# Designing a minibinder for a Knr4/Smi1-like domain: problems and solutions

Two phenylalanines sit side by side in a loop of this target, and a binder has to find a way to live with them. The target is a Knr4/Smi1-like domain-containing protein from Bacteroidota, and the sequence shown may be only one domain of it.

Target sequence: MLDFIERYFHSTDEGGMGSNVPASNEQISKLEDQLNLIFPNDYKEFLKFSNGFEGLINGFVVSFCPVEQIFQNTQINCGKFFPWAIYIGTNVNVEMFVIDKRQKPYQFGLLPFIAEANDFIPLGNTFERFIERLYNNTAFKRR

The pair is F81 and F82. Around them the site offers K80, a strand residue T90, and loop residues V92, N93, V94, F113, I114, A115 and E116, with I76 and N77 on a helix nearby. It is a largely greasy surface edged with polar groups and a few charges.

The binder is a 66-residue minibinder with three helices.

Starting design: MVKKLDREEFRKLLREAVREDDPVKMQEILQMLIQMAEDLKQLKEFGKMMGDILKEIYDEMRKELQ

A model of the two together, with the target as the first chain:
């Protein structure tokens, strides 16, 4: 299920996986109720395995929020202009990593912090596919 | 109170964030721009101003190292 994490996520001296308490099923369910959506299963397994991450994907610095921060960060970064987006992380002030809940199946993707709705770049409907495309630079080529 | 974005105060905030190399401060600045903007047009104007100021700051720093 999560062997792609070891393949694509690389820790630095300053961060990595396992620095937070793993997310519980109860925390995830409460968040799903607050956001009115059901997360893709492999993303929920990621939160329970590594509740957040700060490190490298293919040499690029990334940060994924722990479950405790997703609701507030969504409200702060997305609530005003992109209420359809759920904030789950960032490639450190260039783009937000978001889940687009406008259509099912939900898409993980990239949304610049200063953006229009059409700037959203969908990268997959599973967390694994999203991470694979981040690693392979499918959406990062012009970065 | 509706606060207009003052360029010199904004520049001071950005210089501090760059000098400290602190991504948390930069994130807070981005969130401030989102909160201040009345619409997407103004948000994009804030983003352009930020980009221009950052370029000026990095150019100044490069000259000081020479």
């Amino acid at each position: 299920m999560l062997d792609f994490i070891e393949r694509y996520f690389h820790s630095t001296d300053e961060g990595g996986m396992g620095s937070n308490v793993p997310a519980s099923n109860e925390q995830i369910s409460k968040l799903e109720d607050q956001l009115n959506l059901i997360f893709p299963n492999d993303y929920k397994e990621f939160l329970k395995f590594s509740n957040g991450f700060e490190g490298l994907i293919n040499g690029f610095v990334v940060s994924f929020c722990p479950v405790e921060q997703i609701f507030q960060n969504t409200q702060i970064n997305c609530g005003k202009f992109f209420p359809w987006a759920i904030y789950i992380g960032t490639n450190v002030n260039v783009e937000m990593f978001v889940i687009d809940k406008r259509q099912k199946p939900y898409q993980f993707g990239l949304l610049p912090f200063i953006a229009e709705a059409n700037d959203f770049i969908p990268l997959g409907n599973t967390f694994e596919r999203f991470i694979e495309r981040l690693y392979n630079n499918t959406a990062f080529k012009r970065r | 109170m509706v606060k207009k974005l003052d360029r010199e105060e904004f520049r001071k905030l950005l210089r501090e964030a760059v000098r400290e190399d602190d991504p948390v401060k930069m994130q807070e600045i981005l969130q401030m721009l989102i909160q201040m903007a009345e619409d997407l047009k103004q948000l994009k104007e804030f983003g352009k101003m930020m980009g221009d100021i950052l370029k000026e700051i990095y150019d100044e720093m490069r000259k000081e190292l020479q």

Everything below, poses and outcomes alike, is computed from predicted structures and judged at the interface; nothing is measured, and whether any design really binds is unknown. The starting design has no reliable predicted pose, so its contacts cannot be read. Each design changes the best design so far, and its mutations are kept only if the prediction improves.

## I34N, L40M, L43I and K44I

Problem: Could I34N on helix 2, together with L40M, L43I and K44I on helix 3, give the binder a tighter hold on the target?

Solution: No, a looser hold is predicted, and the starting design stays the best so far. Neither version has a trustworthy pose, so no contact explains the result. I34N does swap a greasy side chain for a polar one, which may be a poor trade on a greasy surface, but the four mutations cannot be separated.

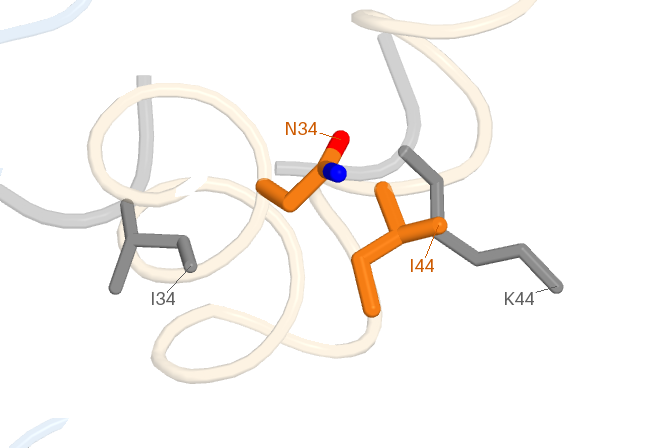
Close-up of I34N and K44I, with the old binder laid onto the new pose, the old side chains gray and the new ones orange; target residues would be blue, but none is close enough to be drawn. The close-ups each come from a single predicted structure, whose polar contacts are dashed; the text follows the consensus of the predictions, so the two can differ.

## Q27I, L40P, M49L and L65N

Problem: Is the set Q27I (helix 2), L40P, M49L and L65N (all helix 3) harmful or helpful to the complex with the target?

Solution: Helpful, by prediction, and all four mutations are carried forward. A confident pose now appears. In it I27 rests against the target's V92 and F113, and P40 sits against F81, while L49 and N65 have no lasting contact. A likely reason is that I27 offers a greasy surface to greasy neighbors where Q27 was polar, though the gain belongs to the set.

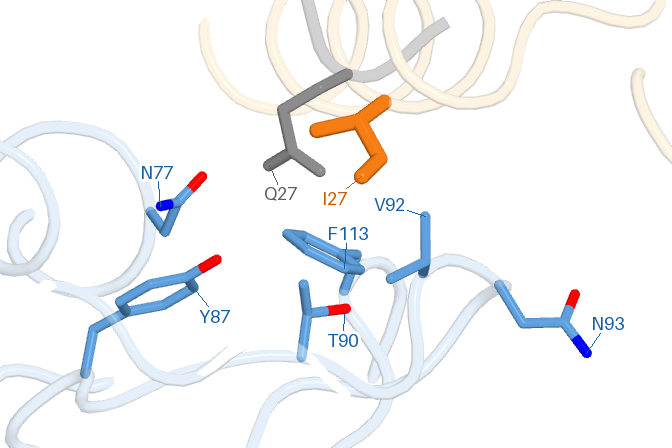
Close-up of Q27I with target residues N77, Y87, T90, V92, N93 and F113.

## L30Q, Q35Y and I57V

Problem: When you have a moment, I would like to know how the variant with L30Q and Q35Y on helix 2 and I57V on helix 3 compares with the best design so far in its affinity for the target.

Solution: It is predicted to outperform it, and becomes the new best. L30 packed against F113 and I114. Q30 keeps both, adds V94, and its side chain hydrogen-bonds to the backbone of N93. That extra polar link plausibly helps. Residue 35 bonds to K80 through its own backbone before and after, and residue 57 has no steady contact either way. Elsewhere I34 gains N77 and I114, and M50 gains I114.

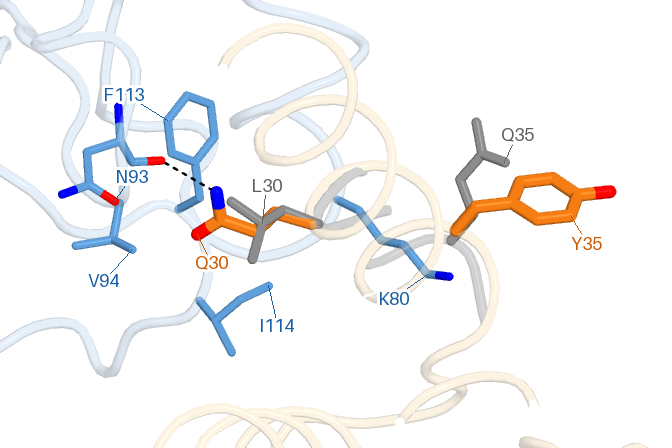
Close-up of L30Q and Q35Y with target residues K80, N93, V94, F113 and I114.

## I27V, L33D, Y35E and K44E

Problem: Is the combination of I27V, L33D and Y35E on helix 2 with K44E on helix 3 something I'd regret ordering, binding-wise?

Solution: Probably; binding is predicted to get much worse, and the best design so far is unchanged. The reliable pose is lost. Before, I27 packed on V92 and F113, L33 on I114, Y35 held K80 through its backbone, and K44 formed a salt bridge with E116. K44E would put a negative charge where a positive one met the target's negative E116, a probable contributor, but not a proven sole cause.

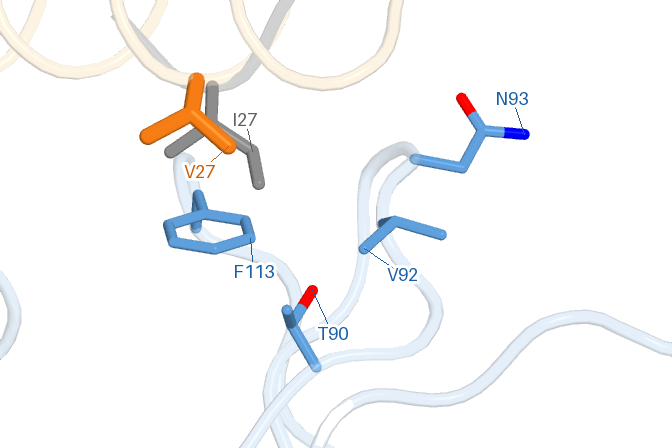
Close-up of I27V, laid onto the earlier design's pose, with target residues T90, V92, N93 and F113.

## L33Y, I34F, A37S and L54E

Problem: Does the variant with L33Y and I34F on helix 2, A37S in the following loop and L54E on helix 3 show enhanced affinity over the best design so far?

Solution: No, it is strongly diminished in the prediction, and none of the mutations is kept. The interface can no longer be placed with confidence. The old one had L33 against I114, I34 against N77, F81 and I114, and A37 against F81, with the backbones of I34 and A37 both bonded to K80. L54 only grazed V94. The larger rings of L33Y and I34F may not fit this close-packed stretch, but the bundle hides which change matters.

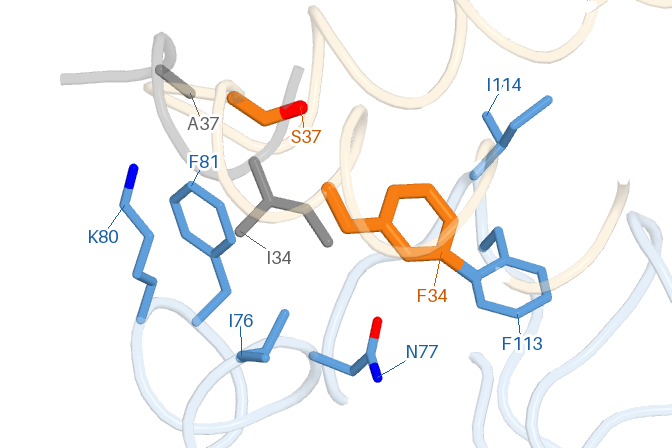
Close-up of I34F and A37S with target residues I76, N77, K80, F81, F113 and I114.

## P23G and M50F

Problem: Is the variant with P23G, at the start of helix 2, and M50F, on helix 3, a stronger binder than the best design so far?

Solution: Yes, stronger by prediction, and both mutations are carried forward. P23 packed on V92, while G23 merely brushes it. M50 leaned on I114; F50 leans on V94 instead. I34 gives up its contact with N77. The broad aromatic face of F50 suits a greasy partner such as V94, which may outweigh the small losses, though the pair was never split.

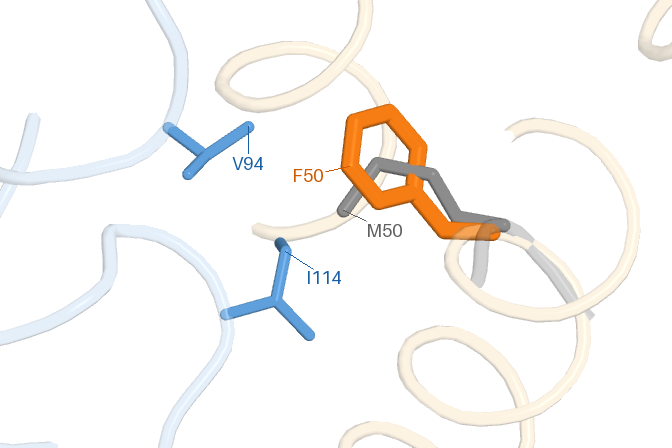
Close-up of M50F with target residues V94 and I114.

## Q30L and Q31F

Problem: Could Q30L and Q31F, neighbors on helix 2, give the binder a tighter hold on the target?

Solution: No, a far looser hold is predicted, and the best design so far stands. Q30 had its side-chain hydrogen bond to the backbone of N93 plus packing on V94, F113 and I114; Q31 packed on I76 and hydrogen-bonded to N77. With both replaced, no dependable pose remains. Neither leucine nor phenylalanine has a side chain that can hydrogen-bond, so losing both polar links at once is a reasonable suspect.

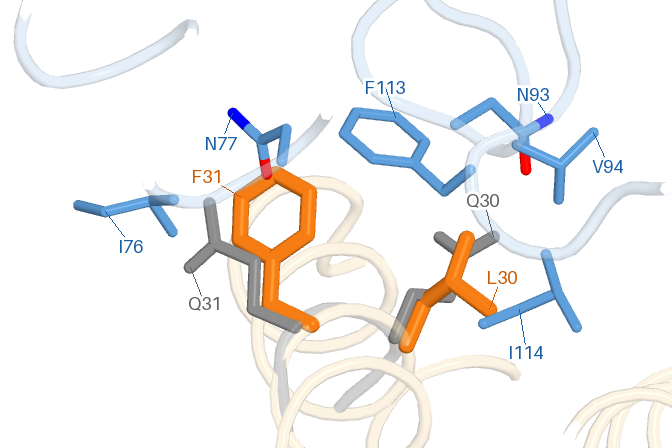
Close-up of Q30L and Q31F, laid onto the earlier design's pose, with target residues I76, N77, N93, V94, F113 and I114.

## Q31H, D39L, L43M and Y58K

Problem: Is the set Q31H (helix 2), D39L (the loop after it), L43M and Y58K (both helix 3) harmful or helpful to the complex with the target?

Solution: Harmful, and heavily so in the prediction; nothing is kept. Q31 had been touching I76 and N77, and L43 had been packed among F81, F82 and I114. D39 only skimmed F81, and Y58 had no steady contact. The pose dissolves into uncertainty. The changes at 31 and 43 alter working contacts and so are the likelier culprits, but the contacts cannot choose between them.

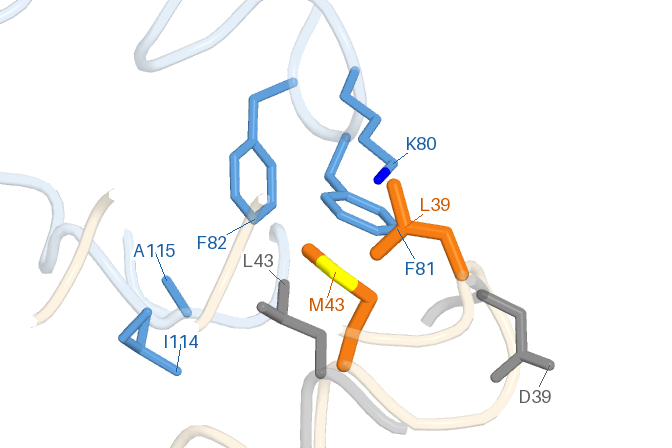
Close-up of L43M and D39L, laid onto the earlier design's pose, with target residues K80, F81, F82, I114 and A115.

## M26V, Q31F, L43I and R62L

Problem: When you have a moment, I would like to know how the variant with M26V and Q31F on helix 2 and L43I and R62L on helix 3 compares with the best design so far in its affinity for the target.

Solution: It is predicted to fall far short, so the best design so far remains. M26 had packed on N93, Q31 had held I76 and N77, and L43 had covered F81, F82 and I114; R62 was not in steady contact. None of this survives as a confident pose. Q31F again removes a side chain able to hydrogen-bond to N77, a plausible part of the damage, in company with three other changes.

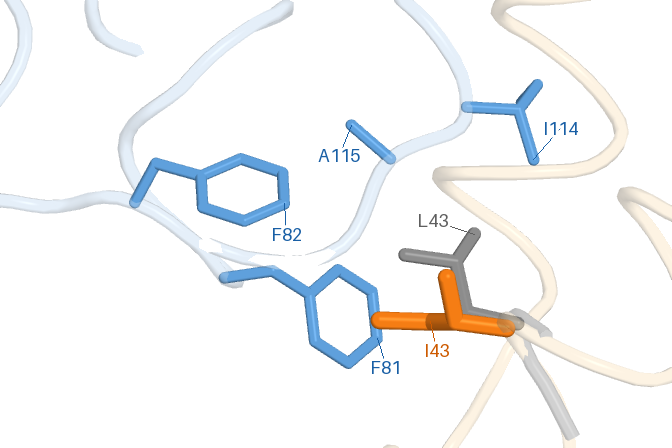
Close-up of L43I, laid onto the earlier design's pose, with target residues F81, F82, I114 and A115.

## M1S, F10L, K12R and M36L

Problem: Is the set M1S at the front end, F10L and K12R on helix 1, and M36L on helix 2 something I'd regret ordering, binding-wise?

Solution: No, it is predicted to improve binding, and all four mutations are carried forward. The contacts do not say why. Residues 1, 10 and 12 have no steady contact with the target in either version, and residue 36 grazes K80 both as methionine and as leucine. Any benefit may come from within the binder itself, but that is a guess.

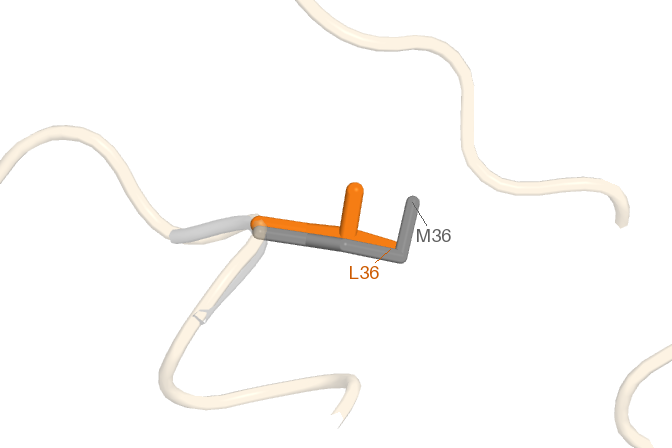
Close-up of M36L, with no target residue close enough to be drawn.

## E38D, Q42E and I53V

Problem: Does the variant with E38D, in the loop between helices 2 and 3, and Q42E and I53V on helix 3 show enhanced affinity over the best design so far?

Solution: No, it is comparable by prediction, and the best design so far is retained. E38, Q42 and I53 had no steady contact to lose. D38 now brushes F81, while E42 and V53 still touch nothing consistently. E38D keeps the same charge on a slightly shorter side chain, so a small effect is unsurprising.

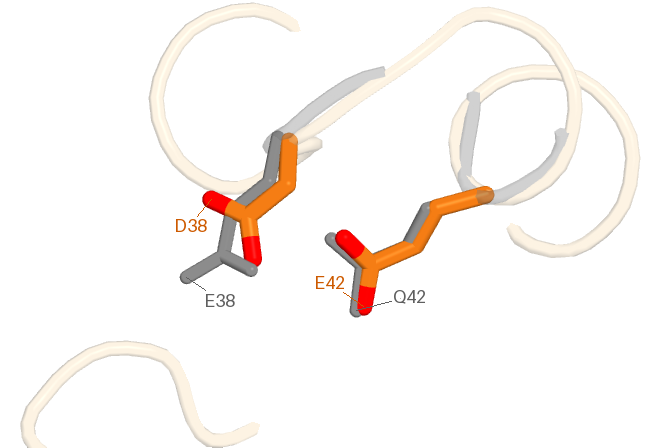
Close-up of E38D and Q42E, with no target residue close enough to be drawn.

## G23W, L43M and F46V

Problem: Is the variant with G23W on helix 2 and L43M and F46V on helix 3 a stronger binder than the best design so far?

Solution: No, weaker by prediction, and the mutations are dropped. This time the pose holds. W23 gains packing on S63 and V92, M43 keeps F81, F82 and I114, and V46 still only skims I114. Elsewhere I34 trades I114 for F113, F50 gains I114, and K44 loses its salt bridge with E116. That lost charge pairing may explain the drop: extra bulk at 23 does not make up for it.

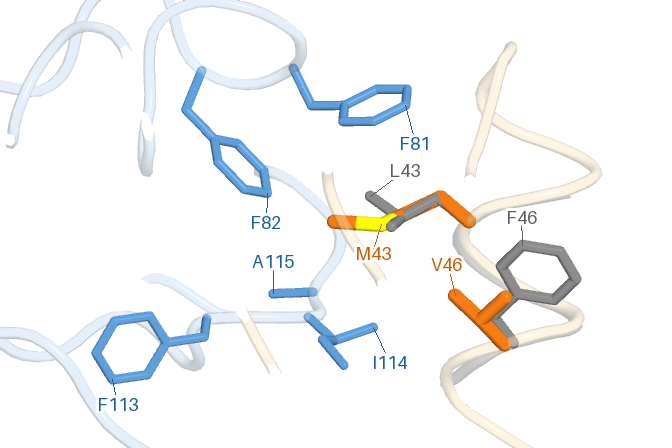
Close-up of L43M and F46V with target residues F81, F82, F113, I114 and A115.

## Q30F, G47D, F50L and L54F

Problem: Could Q30F on helix 2, with G47D, F50L and L54F on helix 3, give the binder a tighter hold on the target?

Solution: No, the hold is predicted to stay similar, and the best design so far is kept. F30 gives up the hydrogen bond to N93 but still packs on V94, F113 and I114. L50 moves from V94 to I114, and F54 turns a graze of V94 into packing. D47 packs on I114 yet lies near the target's D119, a like charge. Gains and losses plausibly cancel.

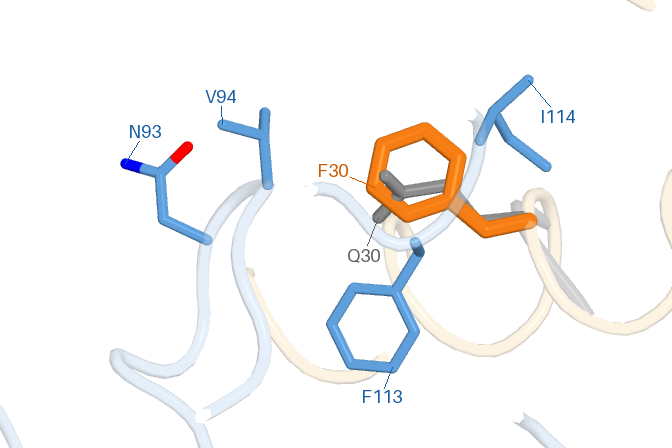
Close-up of Q30F with target residues N93, V94, F113 and I114.

## V24T, L36R and A37L

Problem: Is the set V24T and L36R on helix 2 and A37L in the next loop harmful or helpful to the complex with the target?

Solution: Harmful, to a large degree in the prediction, and nothing is kept. V24 only grazed V92 and L36 only grazed K80, but A37 packed on F81 and bonded to K80 through its backbone. The confident pose disappears. L36R brings a positive charge close to the positive K80, and A37L adds bulk in a close contact; either could hurt, and the set does not tell them apart.

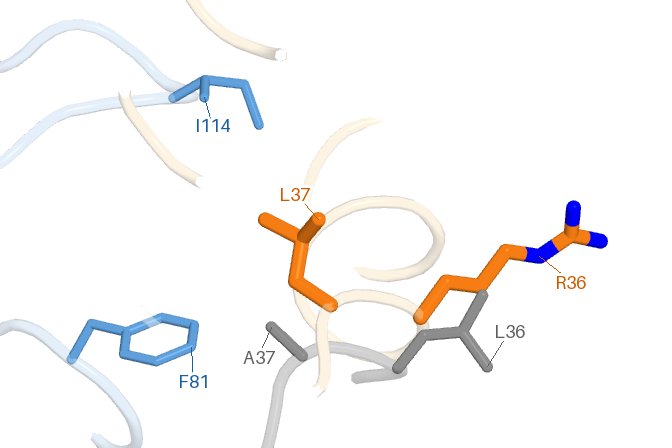
Close-up of A37L and L36R with target residues F81 and I114.

## I34A, P40L and L43S

Problem: When you have a moment, I would like to know how the variant with I34A on helix 2 and P40L and L43S on helix 3 compares with the best design so far in its affinity for the target.

Solution: It is predicted to fall far short, and the best design so far stays. I34 had packed on F81 and I114, P40 on F81, and L43 on F81, F82 and I114. No reliable pose replaces them. I34A and L43S both shrink greasy side chains, so lost coverage of the phenylalanines is a fair inference, with P40L an unresolved partner.

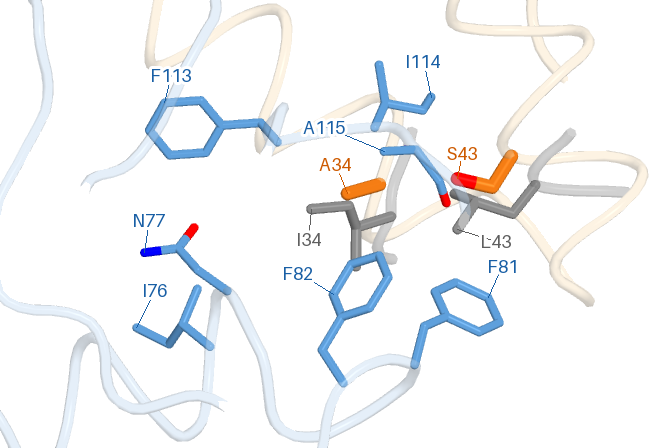
Close-up of I34A and L43S with target residues I76, N77, F81, F82, F113, I114 and A115.

## V24T, D39I and P40V

Problem: Is the combination of V24T on helix 2, D39I in the loop and P40V at the start of helix 3 something I'd regret ordering, binding-wise?

Solution: Probably; binding is predicted to get much worse, and the mutations are discarded. Only P40 had a firm contact, against F81; V24 brushed V92 and D39 brushed F81. The pose becomes unreliable. Proline is unusually rigid, so replacing it may loosen the turn into helix 3, but the other two changes share the blame.

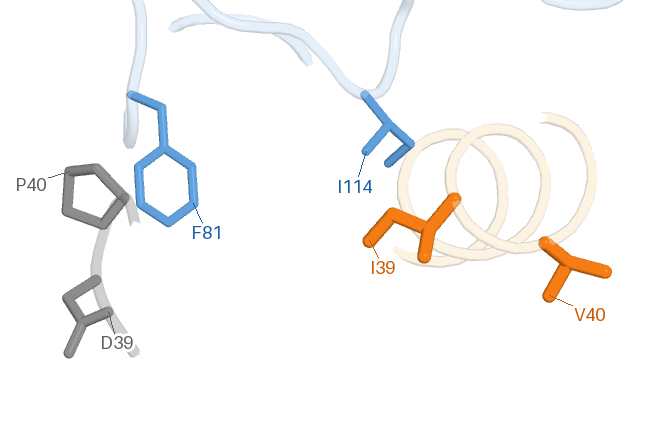
Close-up of P40V and D39I, laid onto the earlier design's pose, with target residues F81 and I114.

## E38D and I53V

Problem: Does the variant with E38D in the loop and I53V on helix 3, this time without Q42E, show enhanced affinity over the best design so far?

Solution: No, comparable by prediction, and the best design so far is unchanged. D38 again skims F81, and residue 53 stays out of steady contact. F50 gains I114 while I34 loses it. Both mutations are small and conservative, which fits a flat result.

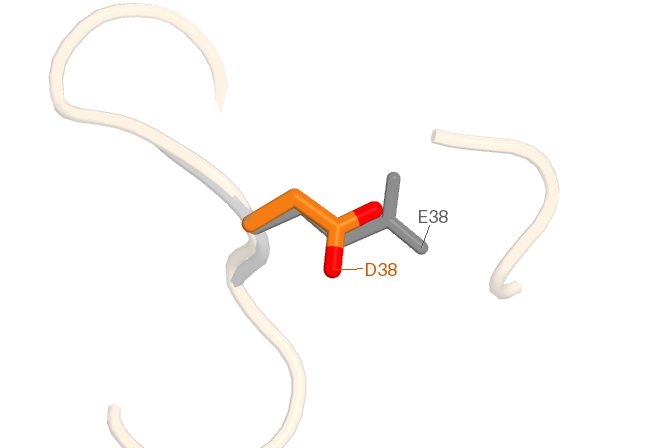
Close-up of E38D, with no target residue close enough to be drawn.

## I27Q, L33R, L36A and Y58R

Problem: Is the variant with I27Q, L33R and L36A on helix 2 and Y58R on helix 3 a stronger binder than the best design so far?

Solution: No, far weaker by prediction, and none of it is kept. I27 had packed on V92 and F113 and L33 on I114; L36 barely met K80, and Y58 had no steady contact. The confident pose is gone. I27Q and L33R put polar or charged groups against greasy target residues, the likeliest trouble, though the two were not tested apart.

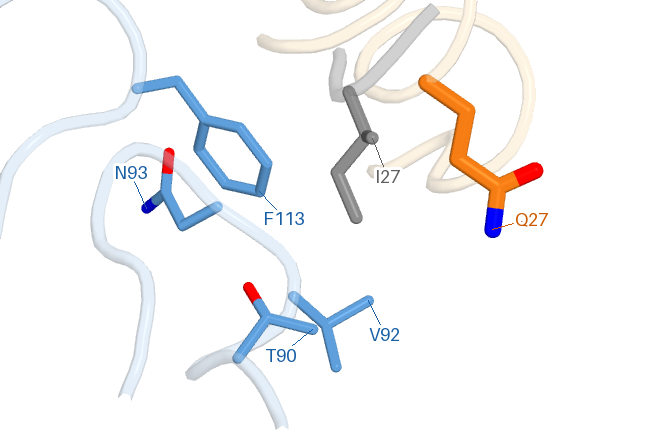
Close-up of I27Q, laid onto the earlier design's pose, with target residues T90, V92, N93 and F113.

## K4G and E45K

Problem: Could K4G, near the front end, and E45K, on helix 3, give the binder a tighter hold on the target?

Solution: No, the hold is predicted to stay similar, and the best design so far remains. Neither position has a steady contact before or after, so even reversing the charge at 45 has little at the interface to disturb.

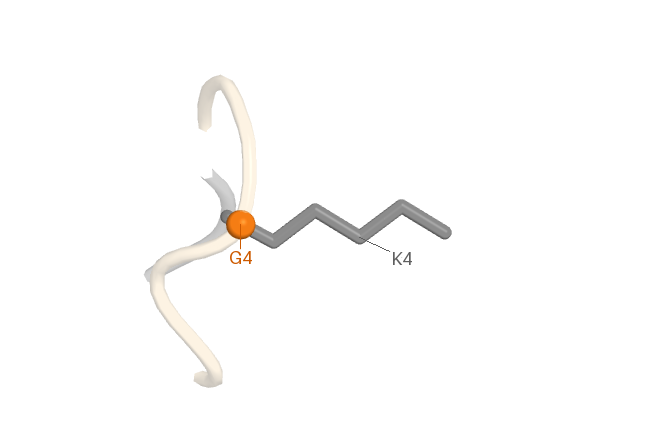
Close-up of K4G, with no target residue close enough to be drawn.

## The best design overall

The best design is the one that took on M1S, F10L, K12R and M36L, on top of Q27I, L40P, M49L, L65N, L30Q, Q35Y, I57V, P23G and M50F. It is predicted to be far better than the start, with a confident interface.

Final design: SVKKLDREELRRLLREAVREDDGVKMIEIQQMLIYLAEDPKQLKEFGKLFGDILKEVYDEMRKENQ

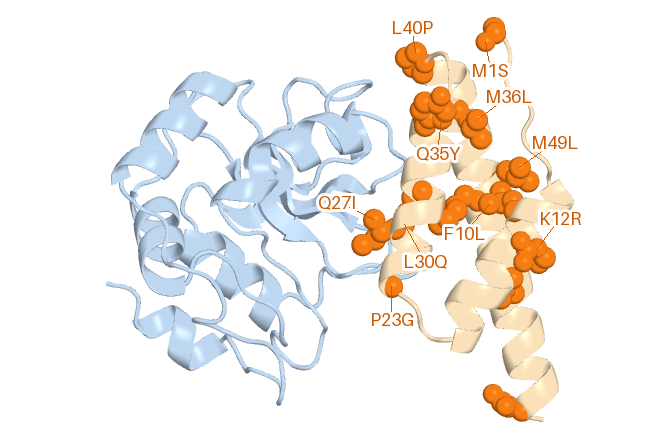
The whole final complex, target pale blue and binder pale orange, with the side chains that differ from the start shown as orange spheres.

## What this target wants from a binder

The predictions favor a binder that lays helix 2, the loop after it and the first half of helix 3 across the target's greasy loops. Greasy side chains of the right size carry much of it: I27 against V92 and F113, L33 against I114, I34 against F81 and I114, and L43 against F81, F82 and I114. Polar, charged, shrunken or ring-bearing replacements among these appear only in losing sets. Even close swaps, I27V, L43I and L43M, never appear in a winning set once a pose exists, though none was tested alone.

Small A37 and rigid P40 cover F81, and every replacement tried there came in a set that did far worse. The backbones of I34, Y35 and A37 hold K80, so this stretch needs to keep its shape.

Polar side chains earn a place where the target is polar. Q31 pairs with N77, and both phenylalanine and histidine there sit in sets that collapsed. Q30 pairs with N93, but is less clearly essential, since Q30F was part of a neutral set. K44 answers E116, and a negative charge there is best avoided.

Position 50 appears to accept phenylalanine or leucine against V94 or I114. At 23, small glycine is favored over tryptophan, with some doubt. Positions 4, 38, 45 and 53 look tolerant, so they are safer places to adjust other properties than the helix 2 core.